# An antibody interface with proteasome assembly chaperone 3

The target is proteasome assembly chaperone 3 from Rhizoctonia solani.

Target sequence: METTPTASPFKITSHYTPSDTEGGHHIVSHITHLIDSYFIWVGGTVERPDSLQVPPPQAGGLLADNEANQQDSIPDSRSVEILVAQAMQTGSLAKDFSCAMPTTQISTPALGVPIFRSRDSDESLALSQRLARRFKKQIFLSLDIPVLIKTSGQTSYFMSQVEKHLLVTLRSFNNQ

Starting antibody Fv, numbered sequentially along each chain: VH: EVTLKESGPALVKPTQTLTLTCTFSGFSLSSSLAEVGWIRQPPGKALEWLANIYGNDIKLYNPSLKNRLTISKDTSKNQVVLTMTNMDPVDTATYYCARLSWFPADVWGQGTMVTVSS VL: DIQMTQSPSSLSASVGDRVTITCLASEDIDGDLAWYQQKPGKAPKLLIYAASNLQSGVPSRFSGSGSGTDYTLTISSLQPEDFATYYCQQYFSIPYTFGGGTKVEIK

Computed backbone of the complex, before any changes:
């Protein structure tokens, strides 16, 4: 997990999960940490963090200072930040955006509201509701499924990877 | 076929640091969300989750033990290492490593019994 | 932390009996519940994941049900090899927690 040393009123982190398949879409996310909320953008990219690097200090081989002996395949945080920023700027034509609120009641599902509705908007709403209940946070979820994933019939698989990515990432925040 | 095997000392003295190695085959932590975890079981008692590590190097620890645990991996050797500091007789248990597949643990090692005594 | 309360702590049954074990979570775990079987001196074996999904290679006499806070493992016709201790486990939130176990003994 990456941290951003800034003077801003909130923390922003960027995250990357490489695809399990050769040539597949990697999961990228941008998370704004608010007091009782996460604002999440999540999408896919075929680009890798190491394809953006110049050999100088931002390269993963040198600047994994604390983790250099363990992190031969782990990209540095700066390359991930750049990759995520690029992916957000070149995002898909279809955007699926929802907000969900946690509930304290046993057996009560989280309340959710779609903010942008598309033919695919079910995905962000249901996922934001599950995350809000699990992490006891309000969740704003902007979901950007790549066009190639939709047209190749791989949406269900991609969404399972998105959910796993977010679960692991958000769990790591609670463990800090 | 997926297998995991724990190795490490059977006997540790109080205050010493325990280091356990999980060696596995049939899968790799090169997959970014592949996951290996450690669970222990004191004799005659229930299971207790200790820590997980993912292929993307995200690490999760049981909060009650977080200041004593360190988990790391060597993907090229198919190994995960757990270190637990300041061992006490109450830490006597069988220690298991396991593969996690979307949680929960779907394949377990045979376990290694660790006794903490003088 | 989410506490997992299993009942009963032990039971005796005959071969062929229907056996039911319950697991109560202290808060809603959204079906993120597993059941494990553990025989003496052996590692646990996953039986059920996601409350109701049978793990590959597990006999169909095992089934899981429940939602919210209340979950049940059922063995429809107990077999001699089913002597074991059974544990539930939530994986909804960290720390991941296990029930205290149910020891099944054959009369």
């Amino acid at each position: 997990m990456e941290t951003t040393p800034t003077a801003s009123p909130f923390k922003i982190t960027s995250h990357y999960t490489p695809s399990d398949t050769e040539g597949g879409h990697h999961i990228v996310s941008h998370i704004t940490h608010l007091i009782d909320s996460y604002f999440i953008w999540v999408g896919g990219t075929v680009e890798r963090p190491d394809s953006l690097q110049v050999p100088p200090p931002q390269a993963g081989g040198l600047l994994a200072d604390n983790e250099a002996n363990q992190q031969d395949s782990i990209p540095d945080s700066r390359s991930v930040e750049i990759l995520v920023a690029q992916a957000m700027q070149t995002g898909s034509l279809a955007k699926d955006f929802s907000c969900a609120m946690p509930t304290t009641q046993i057996s009560t599902p989280a309340l959710g509201v779609p903010i942008f509705r598309s033919r695919d908007s079910d995905e962000s709403l249901a996922l934001s509701q599950r995350l809000a209940r699990r992490f006891k946070k309000q969740i704003f979820l902007s979901l950007d499924i790549p066009v190639l994933i939709k047209t190749s019939g791989q949406t269900s698989y991609f969404m399972s990877q998105v959910e796993k990515h977010l679960l692991v990432t958000l769990r790591s925040f609670n463990n800090q | 076929e997926v297998t995991l095997k724990e190795s490490g000392p059977a006997l540790v003295k109080p205050t010493q640091t325990l280091t356990l190695t999980c060696t596995f085959s049939g899968f790799s932590l090169s997959s970014s969300l592949a996951e290996v975890g450690w669970i222990r079981q004191p004799p005659g008692k229930a299971l207790e989750w200790l820590a997980n590590i993912y292929g993307n190097d995200i690490k999760l620890y049981n909060p009650s033990l977080k200041n004593r645990l360190t988990i790391s991996k060597d993907t090229s050797k198919n190994q995960v290492v757990l270190t637990m500091t300041n061992m006490d007789p109450v830490d006597t248990a069988t220690y298991y490593c396991a593969r996690l597949s979307w949680f929960p643990a779907d394949v377990w090692g045979q376990g290694t019994m660790v006794t903490v005594s003088s | 932390d989410i506490q997992m309360t299993q009942s009963p702590s032990s039971l005796s049954a005959s071969v062929g009996d229907r056996v039911t074990i319950t697991c109560l979570a202290s808060e809603d775990i959204d079906g993120d519940l597993a059941w494990y079987q553990q025989k003496p001196g052996k590692a646990p074996k996953l039986l059920i994941y996601a409350a109701s999904n049978l793990q590959s290679g597990v006999p169909s006499r095992f089934s899981g049900s429940g939602s919210g806070t209340d979950y049940t493992l059922t063995i429809s016709s107990l077999q001699p090899e089913d002597f074991a201790t059974y544990y539930c486990q939530q994986y909804f939130s960290i720390p991941y927690t296990f029930g205290g176990g149910t020891k099944v003994e054959i009369k």

Every structure here, and every gain, loss or tie, is computed rather than measured.

## CDR-H1 and neighbouring loops

Heavy-chain L33I, in CDR-H1, ranks worse than the starting sequence. Leu33 rests against target Thr17 and Lys164, and its backbone hydrogen-bonds to that lysine. Isoleucine branches closer to the backbone and may fit awkwardly, but the mutant has no reliable modelled pose to confirm this.

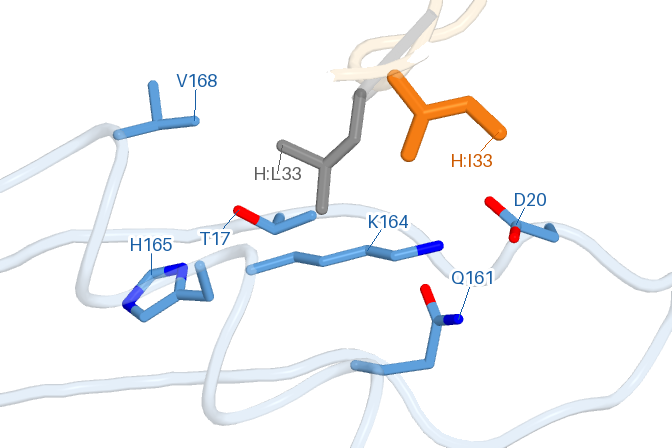
Heavy-chain L33I near target Thr17 and Lys164, with the old side chain gray, the new one orange and target residues blue. Throughout, dashed lines are the polar contacts of just the one model drawn; the text counts only contacts that most of the models share.

Heavy-chain I58L with light-chain E27Y ranks far worse than the parent sequence, meaning the best design so far. In the parent, Ile58 of CDR-H2 touches target Val168, and Glu27 of CDR-L1 forms a salt bridge with target Lys136. Tyrosine cannot supply that charge, but the mutant cannot be placed with confidence, and either mutation could be responsible.

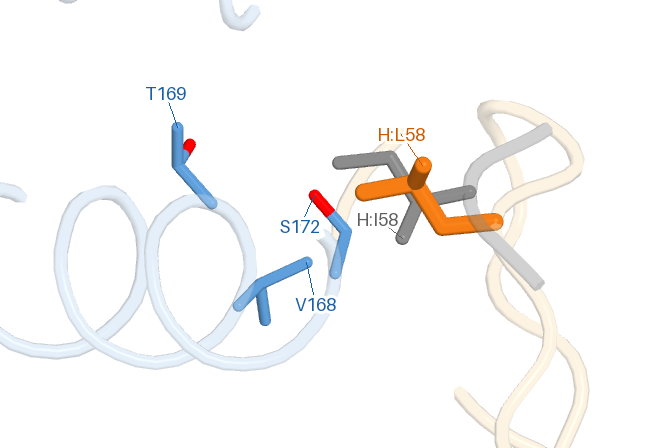
Heavy-chain I58L beside target Val168, Thr169 and Ser172.

Heavy-chain S31K ranks better and becomes the parent sequence. Ser31 only grazes target Asp20, whereas the longer lysine lies against it, plausibly helped by their opposite charges. Heavy-chain Ser32 also gains a hydrogen bond to Asp20, although heavy-chain Trp102 loses contact with target Glu163.

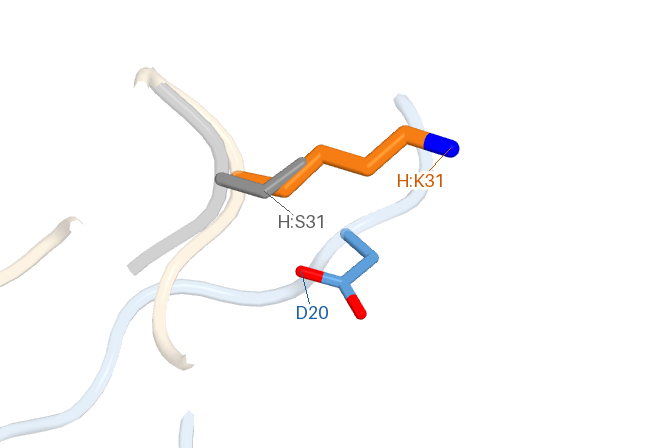
Heavy-chain S31K beside target Asp20.

Combining heavy-chain S32D and I58V gives a mutant that ranks worse. Ser32 hydrogen-bonds to target Asp20 and the backbone of target Pro18. Aspartate bonds to target Gln161 instead and brings its negative charge close to Asp20. Val58 keeps isoleucine's contact with target Val168, so repulsion is the likelier explanation, though the pair does not isolate it.

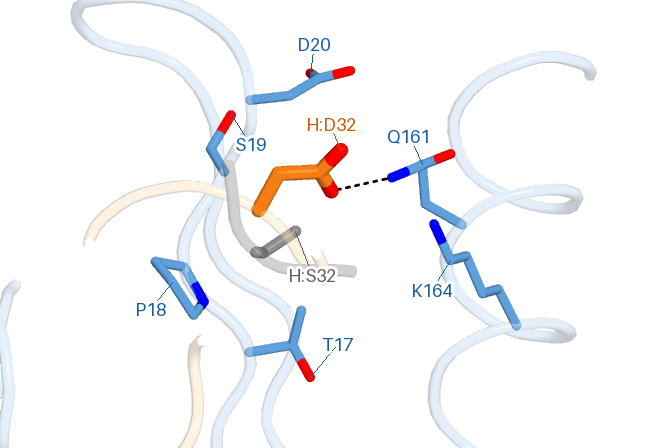
Heavy-chain S32D among target Pro18, Asp20 and Gln161.

## The light-chain loops and the surface around target Lys164

Light-chain Y91F, in CDR-L3, ranks about the same, so the parent sequence stays. Both residues hydrogen-bond to target Arg171 through their backbone, which suggests that the tyrosine hydroxyl adds little.

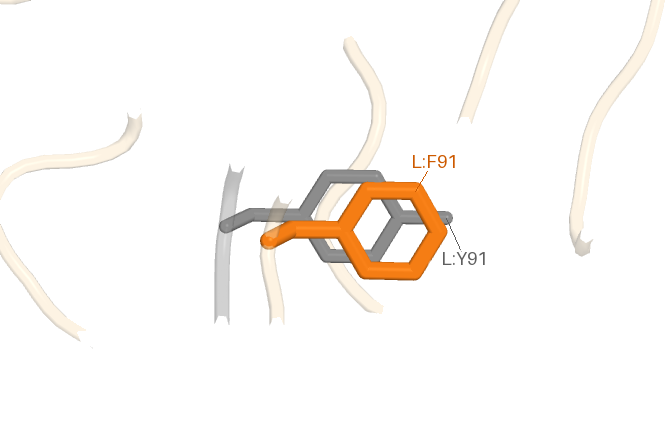
Light-chain Y91F, with no target residue near enough to draw.

Heavy-chain L33Y leaves the ranking essentially unchanged and is not kept. Tyrosine retains leucine's contacts with target Thr17 and Lys164, reaches His165 and Val168, and hydrogen-bonds to the His165 backbone. Heavy-chain Ser32 meanwhile loses a hydrogen bond to target Asp20, which may offset the gains.

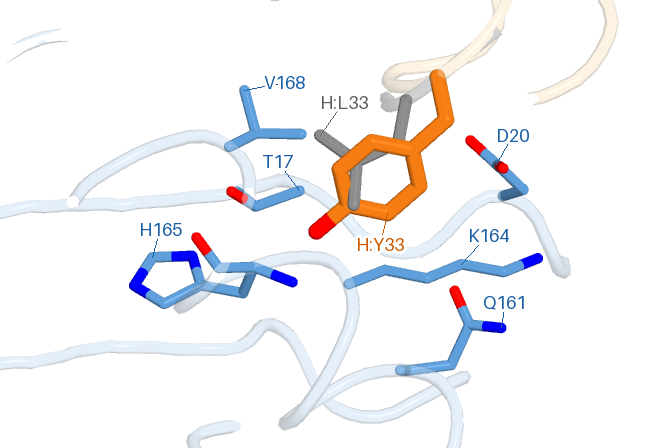
Heavy-chain L33Y near target Thr17, Lys164, His165 and Val168.

With heavy-chain L33D, the design ranks worse. Aspartate still touches target Lys164, but it gives up Thr17 and sits near the like charge of target Asp20. A small acid seems a poor substitute for leucine's nonpolar surface, even beside a lysine.

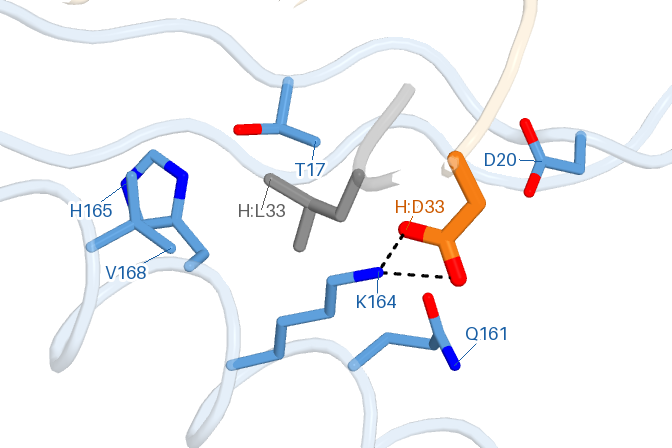
Heavy-chain L33D near target Thr17, Asp20 and Lys164.

Heavy-chain S32A together with light-chain I94L ranks better, and both enter the parent sequence. Ala32 sheds serine's hydrogen bonds but stays against target Pro18. Leu94 keeps isoleucine's contact with target Asn175 and adds Arg171, while light-chain Phe92 now reaches target Arg133. The added packing may outweigh the lost bonds, but neither mutation can be credited alone.

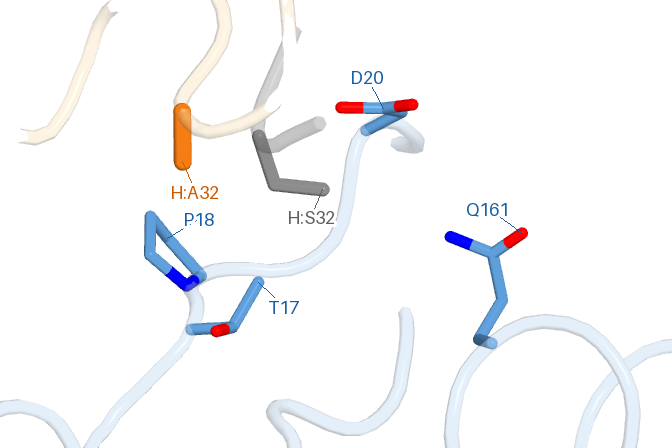
Heavy-chain S32A beside target Pro18 and Asp20.

The mutant carrying heavy-chain A32L and light-chain D32Y ranks far worse and yields no dependable structure of the complex. Leucine may crowd the spot where alanine meets target Pro18, and tyrosine removes the charge that pairs light-chain Asp32 with target Arg134. Either or both could matter.

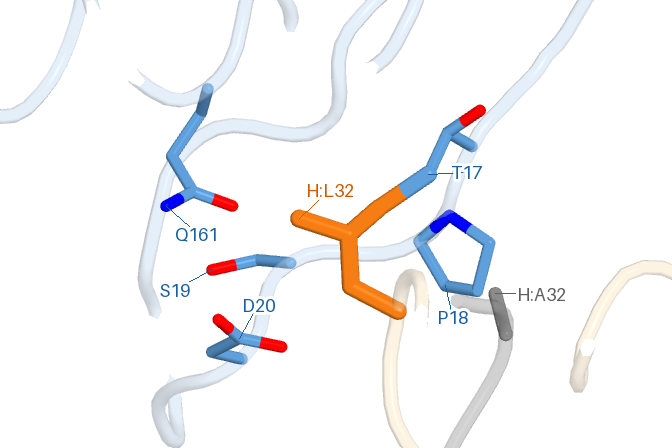
Heavy-chain A32L near target Thr17, Pro18 and Asp20.

Heavy-chain L33W ranks about level with the parent sequence and is set aside. Tryptophan covers target Thr17, Lys164 and Val168, as leucine now does, and adds contact with His165 and a hydrogen bond to Gln161. Elsewhere, heavy-chain Leu60 loses target Asn175 and light-chain Phe92 loses target Arg133. The site appears to accept a large ring without net benefit.

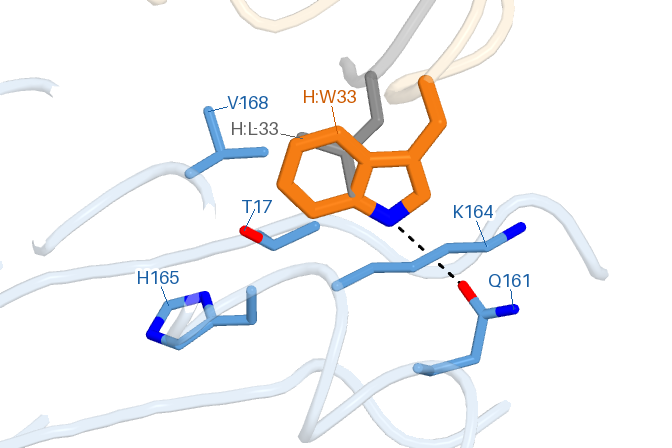
Heavy-chain L33W among target Thr17, Gln161, Lys164 and His165.

## CDR-H2 and the target's arginines

Pairing heavy-chain I58W with light-chain D32Q makes the design rank far worse. Tryptophan is much bulkier than the isoleucine beside target Val168, and neutral glutamine cannot replace aspartate's salt bridge to target Arg134. With no trustworthy pose, both explanations remain inferences.

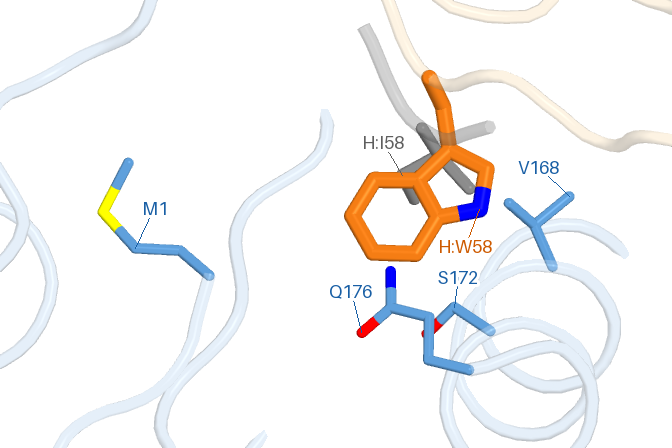
Heavy-chain I58W near target Val168, Ser172 and Gln176.

Heavy-chain L60Y, in CDR-H2, ranks far worse. Leucine lies along target Arg171, Ser172 and Asn175, on a helix. Tyrosine keeps these contacts, touches target Val168 and hydrogen-bonds to its backbone. The contacts do not explain the drop, a reminder that adding interactions need not improve a design.

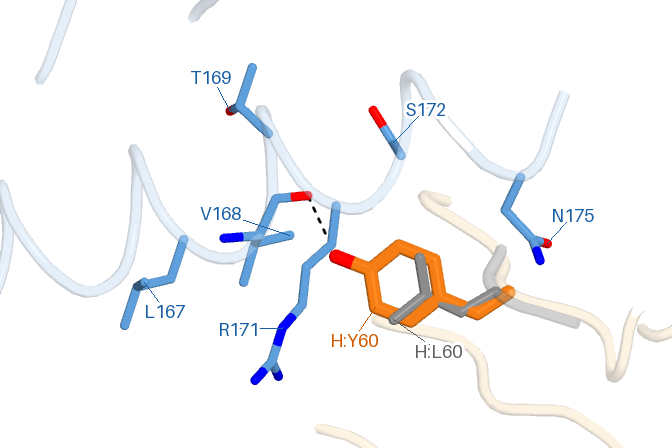
Heavy-chain L60Y beside target Val168, Arg171, Ser172 and Asn175.

Light-chain D32E makes little difference to the ranking, and the parent sequence keeps aspartate. Both acids form the salt bridge to target Arg134, so the site seems to tolerate extra length when the charge is preserved.

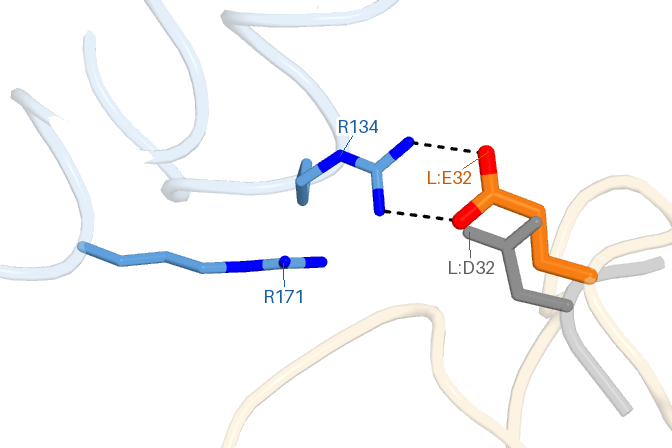
Light-chain D32E with target Arg134 and Arg171.

The light-chain F92E mutant ranks worse. Phenylalanine lies against target Arg133 and Arg134. Glutamate keeps the packing and backbone hydrogen bond with Arg134 and adds a salt bridge, but loses Arg133. A broad ring may serve these arginines better than another acid, since CDR-L1 already offers them negative charges.

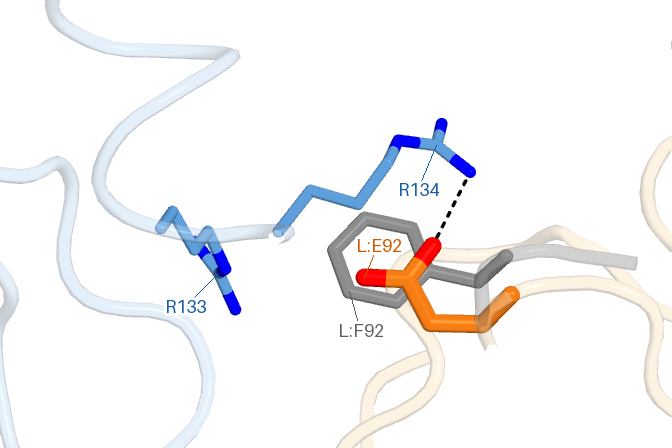
Light-chain F92E beside target Arg133 and Arg134.

Heavy-chain L60I plus light-chain F92W roughly ties with the parent sequence, and neither is carried forward. Ile60 keeps target Asn175 but loses Arg171 and Ser172. Trp92 preserves phenylalanine's contacts with target Arg133 and Arg134 and adds a backbone hydrogen bond to Arg171. The mutations may each be neutral, or they may cancel.

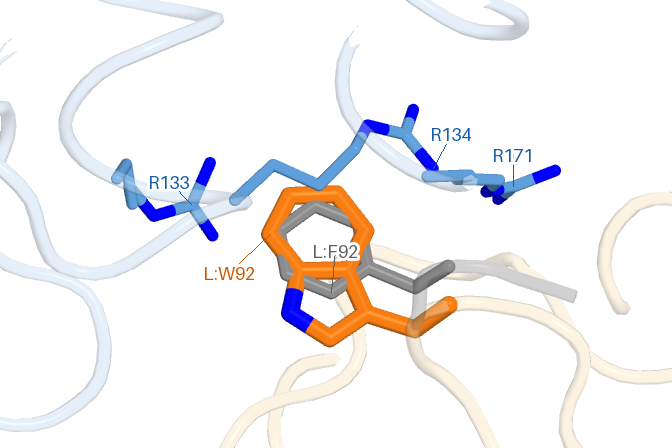
Light-chain F92W with target Arg133, Arg134 and Arg171.

## CDR-H3

Heavy-chain P104Y ranks better and is kept. Neither proline nor tyrosine touches the target consistently, so the effect is probably indirect. Elsewhere in the heavy chain, Leu33 gains contact with target His165, Glu35 forms a salt bridge with target Lys164, and Phe103 meets target Leu167. Replacing the rigid proline may let CDR-H3 and its neighbours settle against the helix.

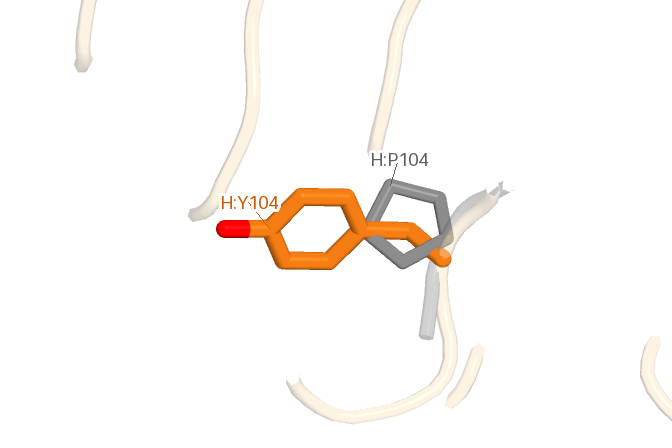
Heavy-chain P104Y, with no target residue close enough to show.

## The whole interface

The best design carries heavy-chain S31K, S32A and P104Y with light-chain I94L. It ranks far better than the start, and its interface is predicted with confidence.

Final sequence: VH: EVTLKESGPALVKPTQTLTLTCTFSGFSLSKALAEVGWIRQPPGKALEWLANIYGNDIKLYNPSLKNRLTISKDTSKNQVVLTMTNMDPVDTATYYCARLSWFYADVWGQGTMVTVSS VL: DIQMTQSPSSLSASVGDRVTITCLASEDIDGDLAWYQQKPGKAPKLLIYAASNLQSGVPSRFSGSGSGTDYTLTISSLQPEDFATYYCQQYFSLPYTFGGGTKVEIK

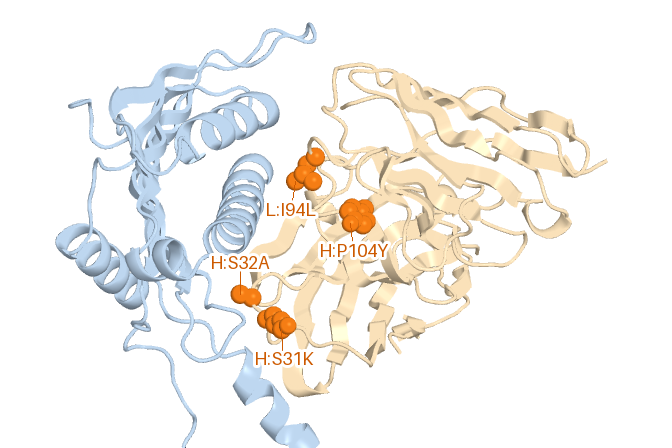
The final complex, with the target pale blue, the binder pale orange and side chains that differ from the start as orange spheres.

The predictions favor nonpolar and aromatic side chains along the target helix from Lys164 to Asn175. Heavy-chain Leu33, Tyr54, Ile58, Leu60, Trp102 and Phe103 supply them, together with light-chain Leu94. At target Arg133, Arg134 and Lys136, the favored design presents light-chain acids at positions 27, 28, 30 and 32 and an aromatic ring at 92. Near target Pro18 and Asp20, it has lysine at heavy-chain 31 and a small neutral residue at 32. Away from direct contact, tyrosine is preferred to proline at heavy-chain 104.

The predictions disfavor isoleucine or aspartate at heavy-chain 33, where large rings are merely tolerated, as well as tyrosine at heavy-chain 60 and glutamate at light-chain 92. Less certainly, because the evidence comes from paired mutations, they favor keeping heavy-chain Ile58, preserving the CDR-L1 charges, and avoiding acid or bulk at heavy-chain 32.